Q: The target is a bacterial cupin domain-containing protein, possibly a single domain of it: MSASIFTHLDDNHPGPWNPHPAFTGVSLKATLCGADTNNAFSAHLVRIDPGCVIGMHTHETQCELHEVAEGSGQCVLAGEVLDYAPGVSAVMPVGAAHEVRAGKNGLKILAKFVPPLV

The starting nanobody, numbered sequentially along its chain: EVQLVESGGGLVQPGGSLRLSCAASGRTFGLVAMAWFRQAPGQEREFVAGIVISLSMTLYADSVRGRFTNSRDNSKNTLYLQMNSLRAEDTAVYYCAASDDPEMTEIESPEDYNYWGQGTLVTVSS

In silico complex, binder last:
């Protein structure tokens, strides 16, 4: 057990929020990198402002886990719509196209990538 | 400081395939995104496909999703666009674009890109 296991995965996590390069109203904060996890995964906070969208995209080499922490919205995966609310989790398989839409209260998602992004 | 060189354009029949390449050289370490745009005569440039480099994230315009595949060679900073099931509507000059702006937020907007290639012509004609 290391000090990185005892970290805030919310707004209190130290470090900056960075804008998503592709989508206005989306911000990212890295919480765990590959070095923190013996190269097993990386972890990120994802904040989507009310009504904003992470548009349809893929990750060609990573599987991604979403765990909804706050707010509400929807994920579109493989043509199906998955309602997002706190406590919902979903897996985005390698290469699977998906889109995430925040509702009127926005979304905060705890995302993990296997293998790590960073 | 970044130079982009496209290749692979040409004449192809409807339903055919082409593979475009974009080689990036120069100060490529700071690139945030690379993308393909296209422009048909009398039209504005439109987004085709893009990659957010730091997130290993790939996006497509709706009109090409399922037909085009965007990929990047890890060792050469080369962006590829495999175009399958080509249609007459895909006829255009295809441009490679790149951005090193850390405040970029709109991958589909040409205004967010500060490096552009000269373009390669793709003609889809029977």
């Amino acid at each position: 057990m290391s000090a990185s296991i005892f970290t805030h995965l919310d707004d209190n996590h130290p470090g900056p929020w960075n804008p998503h390069p592709a989508f206005t109203g989306v911000s990212l904060k890295a919480t765990l990198c590959g070095a923190d996890t013996n190269n097993a995964f990386s972890a990120h906070l994802v904040r989507i402002d009310p009504g904003c969208v992470i548009g349809m995209h893929t990750h060609e080499t990573q599987c991604e886990l979403h765990e909804v922490a706050e707010g509400s919205g929807q994920c579109v995966l493989a043509g199906e719509v998955l309602d997002y609310a706190p406590g919902v989790s979903a897996v985005m398989p390698v290469g699977a196209a998906h889109e995430v839409r925040a509702g009127k209260n926005g979304l905060k998602i705890l995302a993990k990538f296997v293998p790590p992004l960073v | 400081e970044v130079q982009l060189v496209e290749s692979g354009g040409g004449l192809v029949q409807p339903g055919g395939s082409l593979r475009l390449s974009c080689a990036a050289s120069g100060r490529t370490f700071g690139l945030v995104a690379m993308a393909w745009f296209r422009q048909a005569p009398g039209q504005e440039r439109e987004f085709v496909a893009g990659i957010v480099i730091s997130l290993s994230m790939t996006l497509y315009a709706d009109s090409v999703r399922g037909r085009f595949t965007n990929s990047r060679d890890n060792s050469k900073n080369t962006l590829y666009l495999q175009m399958n099931s080509l249609r007459a509507e895909d006829t255009a000059v295809y441009y490679c674009a790149a951005s090193d702006d850390p405040e970029m937020t709109e991958i589909e907007s040409p205004e967010d890109y500060n490096y552009w290639g000269q373009g390669t012509l793709v003609t889809v004609s029977s």

A: All structures and binding effects here are model predictions, not experimental findings.

Q: Is predicted binding impaired by E to D at position 106?

A: No, it's preserved, and the starting design remains the current lead. This CDR3 residue keeps its backbone hydrogen bond to the target's P21, but the shorter aspartate loses glutamate's bond to T24. The binder's T105 gains a backbone bond to T24, which may compensate.

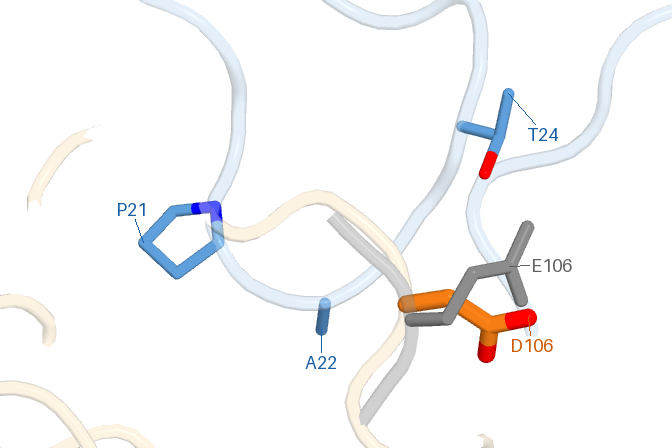
E to D at position 106 beside target P21, A22 and T24, with the old side chain gray, the new one orange and target residues blue. These views use one predicted model apiece and draw its polar contacts as dashes; a bond that most other predictions lack is treated as absent in the text.

Q: How does L to S at position 55 alter the way the binder recognises the target?

A: Predicted recognition worsens sharply. In CDR2, leucine rests against the target's H20 and L28. Serine keeps the backbone bond to H59 and hydrogen-bonds to H20, but gives up that packing. Contacts also shift elsewhere, with binder T105 losing its backbone bond to target F23. A small polar group seems a poor substitute for leucine's nonpolar bulk.

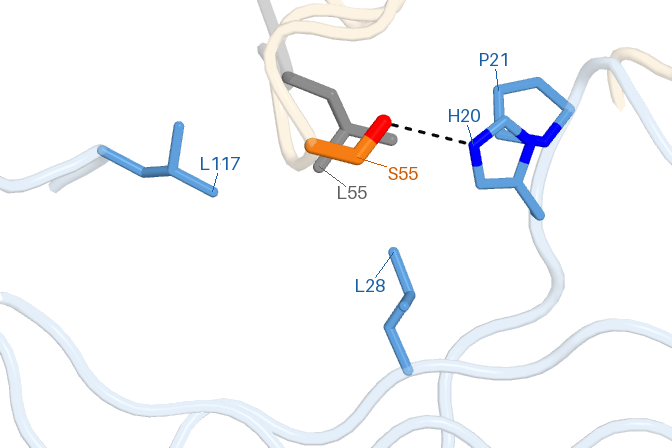
L to S at position 55, with target H20, P21, L28 and L117.

Q: Is the mutant with V to A at position 52 and T to M at position 58 worth pursuing?

A: No, it is predicted to bind worse. Both sites are in CDR2. Alanine hardly reaches the target's P21, which valine touched, and V32 in CDR1 loses that proline too, although binder L55 now meets it. Methionine keeps the backbone bond to the target's T58 and adds contact with E60. Thinner packing around P21 could explain the decline, but neither edit is tested alone.

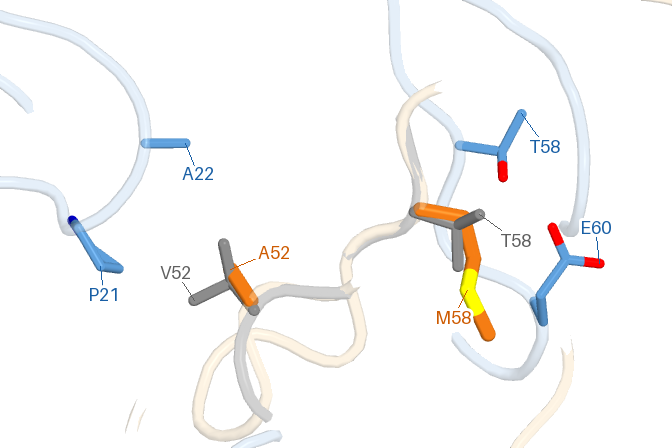
V to A at position 52 and T to M at position 58, with target P21, A22, T58 and E60.

Q: Any predicted binding penalty from L to E at position 59?

A: Yes, a large one. This CDR2 leucine lies against the target's F23 and H57. With glutamate, the binder cannot be placed reliably, so there are no new contacts to interpret. Burying a charge against those rings would plausibly be costly.

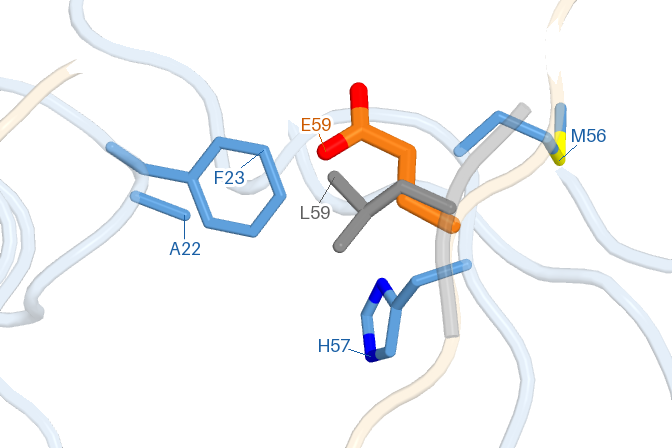
L to E at position 59, with target A22, F23, M56 and H57.

Q: Describe the change in predicted affinity from M to I at position 104.

A: Predicted affinity falls. Isoleucine touches the target's P21 as methionine did, but next door in CDR3, T105 loses its backbone bonds to target F23 and T24. New bonds from binder S56 to target T61 and Q62 apparently do not make up for it. Branching close to the backbone may disturb a loop shape that flexible methionine allows.

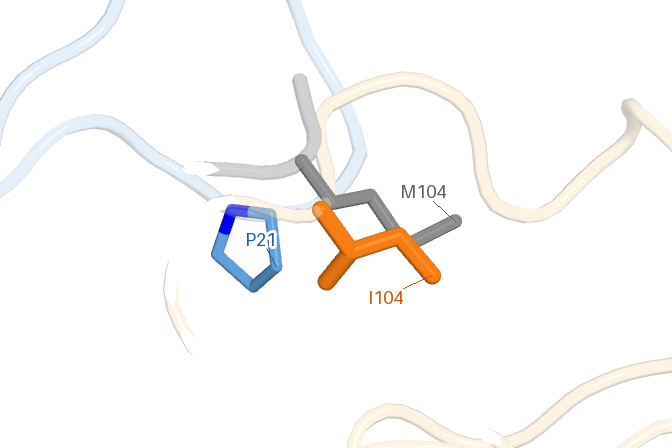
M to I at position 104, with target P21.

Q: Is predicted binding impaired by T to F at position 105?

A: Yes, severely. Threonine pairs its backbone with the target's F23 and T24, and its side chain touches and hydrogen-bonds to T24. Phenylalanine is left with only a backbone bond to P21. Binder E106 also loses its bond to target T24, and I107 its bond to A22. The ring is probably too bulky for this close fit between loops.

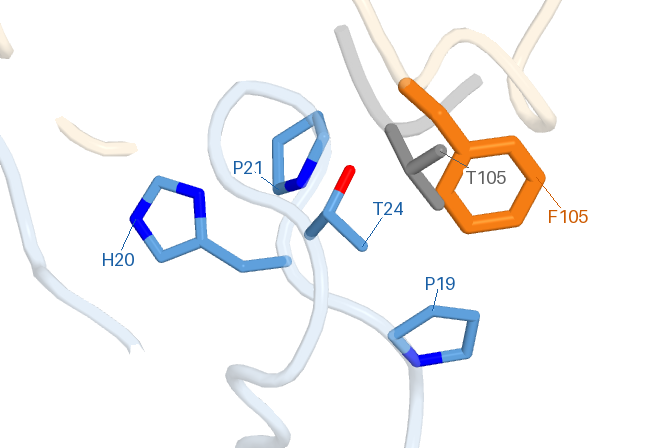
T to F at position 105, with target P19, H20, P21 and T24.

Q: How does T to I at position 105 affect recognition?

A: Predicted recognition is far worse. Again a backbone bond to the target's P21 replaces the contacts with F23 and T24, and binder I107 loses its bond to A22. Isoleucine branches like threonine but is larger and has no hydroxyl, suggesting that this site wants something compact and polar.

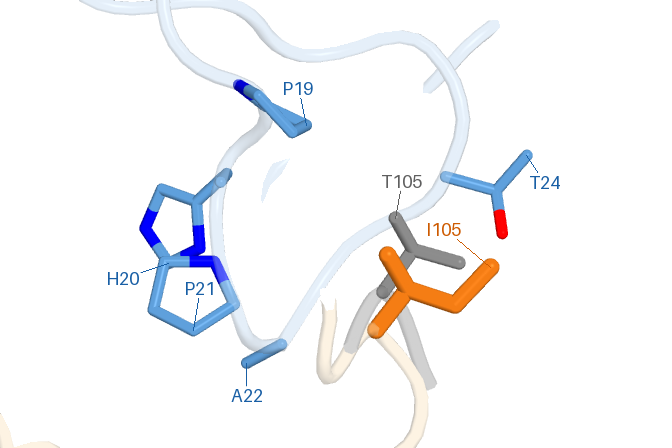
T to I at position 105, with target P19, H20, P21, A22 and T24.

Q: Is the mutant with T to I at position 58 worth pursuing?

A: Not for binding, which is predicted to stay about the same. The backbone bond to the target's T58 survives, and isoleucine adds contact with E60 to no evident benefit. This position seems to work mainly through its backbone. The starting design is still the current lead.

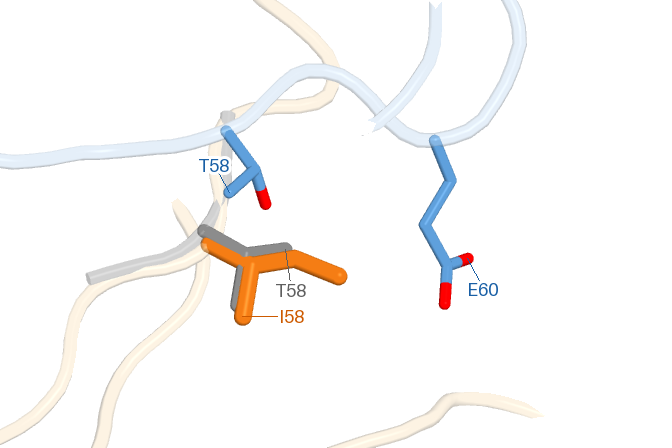
T to I at position 58, with target T58 and E60.

Q: Any predicted binding penalty from L to V at position 55?

A: Yes, a heavy one, and the model finds no dependable arrangement for the complex. Valine is nonpolar but shorter than leucine, so it may fail to reach the target's H20 and L28. Taken with the serine mutant, this suggests that length and shape matter here as well as hydrophobicity.

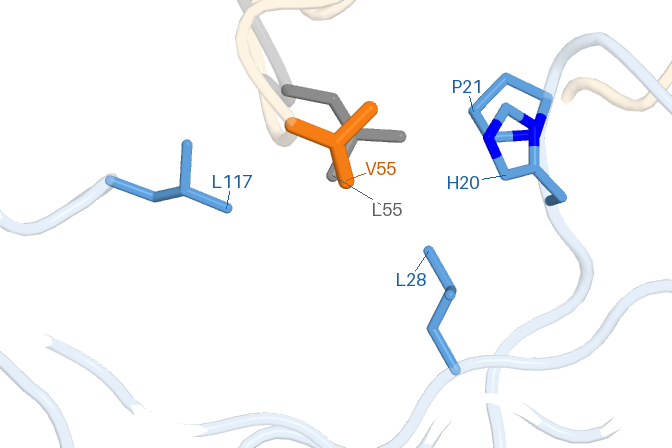
L to V at position 55, with target H20, P21, L28 and L117.

Q: What happens to predicted affinity with L to D at position 59?

A: Predicted affinity falls steeply. As with glutamate, the binder's placement becomes too uncertain to read contacts from. Both acids fare badly where leucine met the target's F23 and H57, consistent with a patch that disfavors negative charge.

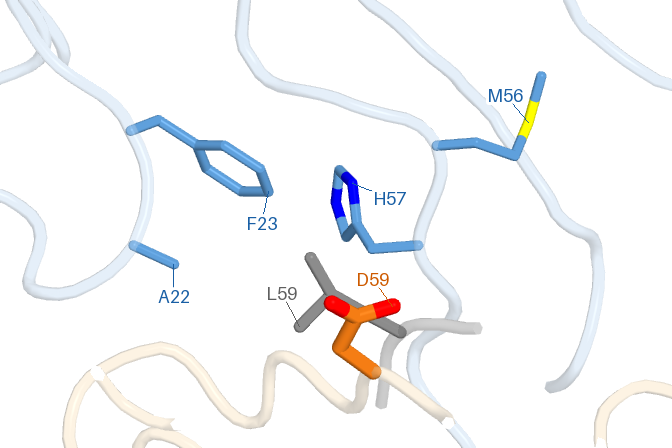
L to D at position 59, with target A22, F23, M56 and H57.

Q: Is predicted binding impaired by T to N at position 105?

A: Not at all; it's enhanced, and this mutant becomes the current lead. Asparagine gives up threonine's side-chain bond to the target's T24, but keeps the backbone bonds to F23 and T24 and extends the pairing to P21. A compact polar residue may let the backbones align more fully than phenylalanine or isoleucine does.

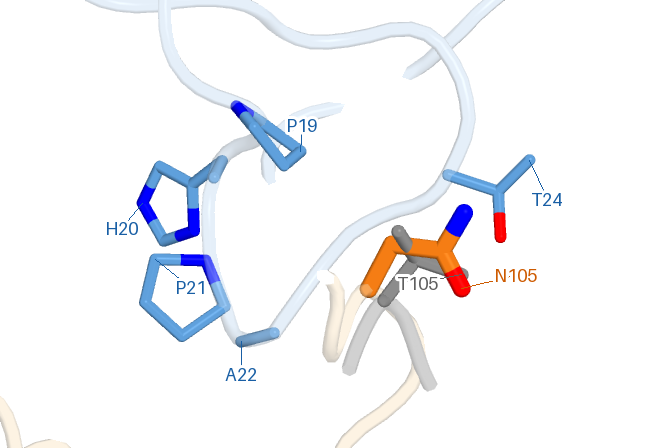
T to N at position 105, with target P19, H20, P21, A22 and T24.

Q: How does I to L at position 107 alter recognition?

A: Predicted recognition worsens relative to the current lead, so isoleucine stays. Both residues touch the target's A22 from CDR3 and pair with its backbone. The visible difference lies elsewhere, as binder L59 loses contact with target H57. The local contacts do not explain the decline.

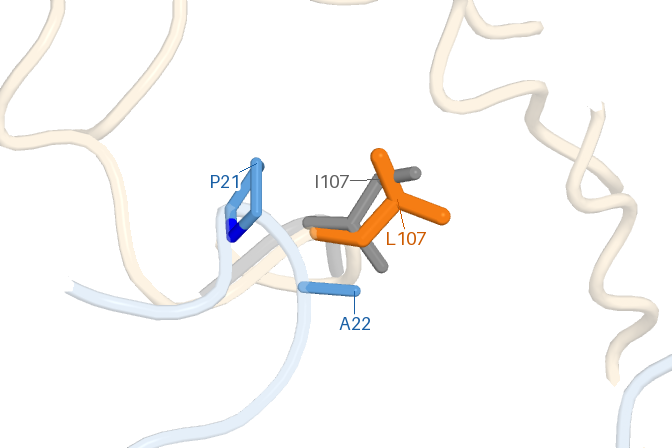
I to L at position 107, with target P21 and A22.

Q: Is the mutant with M to L at position 57 and E to D at position 106 worth pursuing?

A: Yes, it is predicted to bind better, and it becomes the current lead, with N105 retained. In CDR2, leucine keeps methionine's contacts with the target's F23, H57 and H59 but leaves H20. Aspartate keeps the backbone bond to P21, while binder N105 loses its backbone bonds to P21 and F23. These losses do not account for a gain. Aspartate alone made little difference earlier, but that was alongside T105, so neither edit can take the credit.

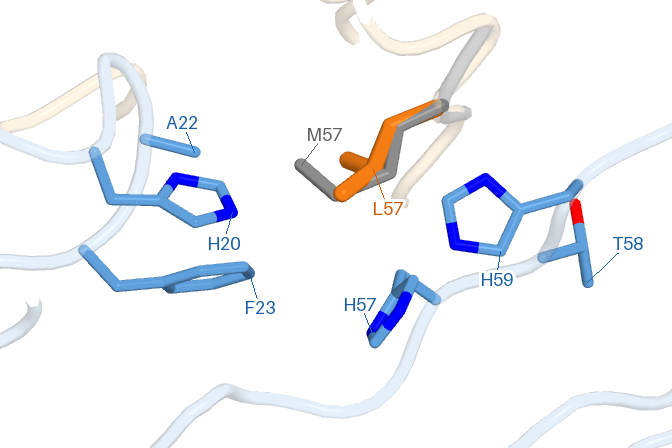
M to L at position 57, with target H20, A22, F23, H57, T58 and H59.

Q: Any predicted binding penalty from L to M at position 59?

A: None; it's a bonus, and methionine joins the earlier edits in the current lead. It keeps leucine's contact with the target's F23 but not H57, and binder L57 lets go of F23. Meanwhile, N105 regains its backbone bonds to target P21 and F23. Unlike the acids, methionine preserves a nonpolar surface, and its flexibility may help both binder loops settle around F23.

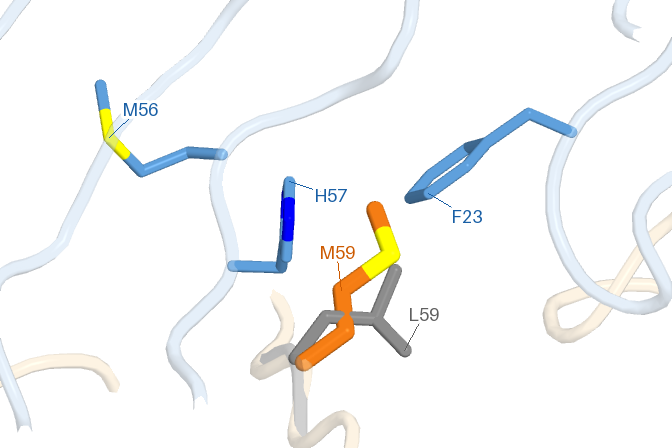
L to M at position 59, with target F23, M56 and H57.

Q: Describe the change in predicted affinity from S to A at position 56 together with N to M at position 105.

A: Predicted affinity drops sharply, and no trustworthy model of the complex emerges. In the current lead, CDR2's S56 makes a backbone bond to the target's H59, and N105 pairs with P21, F23 and T24. Methionine fits the pattern of larger nonpolar residues faring poorly at 105, but the alanine could also contribute.

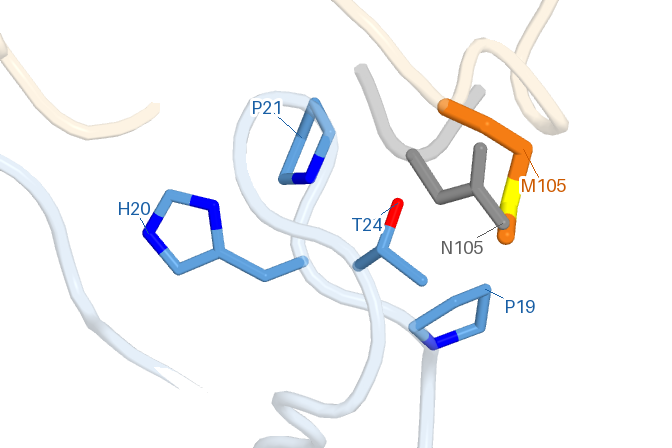
N to M at position 105, with target P19, H20, P21 and T24.

Q: Which design is best overall?

A: The current lead, with M to L at position 57, L to M at position 59, T to N at position 105 and E to D at position 106. It has a confidently modelled interface and is predicted to bind far better than the start.

Its sequence: EVQLVESGGGLVQPGGSLRLSCAASGRTFGLVAMAWFRQAPGQEREFVAGIVISLSLTMYADSVRGRFTNSRDNSKNTLYLQMNSLRAEDTAVYYCAASDDPEMNDIESPEDYNYWGQGTLVTVSS

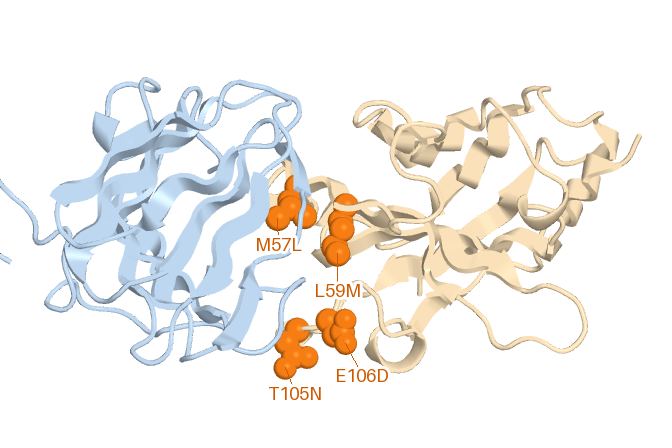
The final complex, with the target pale blue, the binder pale orange and side chains that differ from the start as orange spheres.

Q: What does this target want from a binder?

A: The predictions favor CDR3 backbone pairing along the target's loop from P21 to T24. That goes best with compact, polar asparagine at binder position 105, methionine at 104 and isoleucine at 107, while 106 accepts either acid. Binder V32, V52 and M104 give the target's P21 nonpolar cover.

In CDR2, they favor leucine at 55 against target H20 and L28, a nonpolar residue such as leucine at 57 against H57 and H59, and methionine at 59 against F23. Binder positions 55, 56 and 58 supply backbone bonds to target H59 and T58, and 58 tolerates isoleucine as well as threonine.

The predictions argue against shorter side chains at 55, acids at 59 and large nonpolar residues at 105. Even conservative swaps at 104 and 107 call for caution.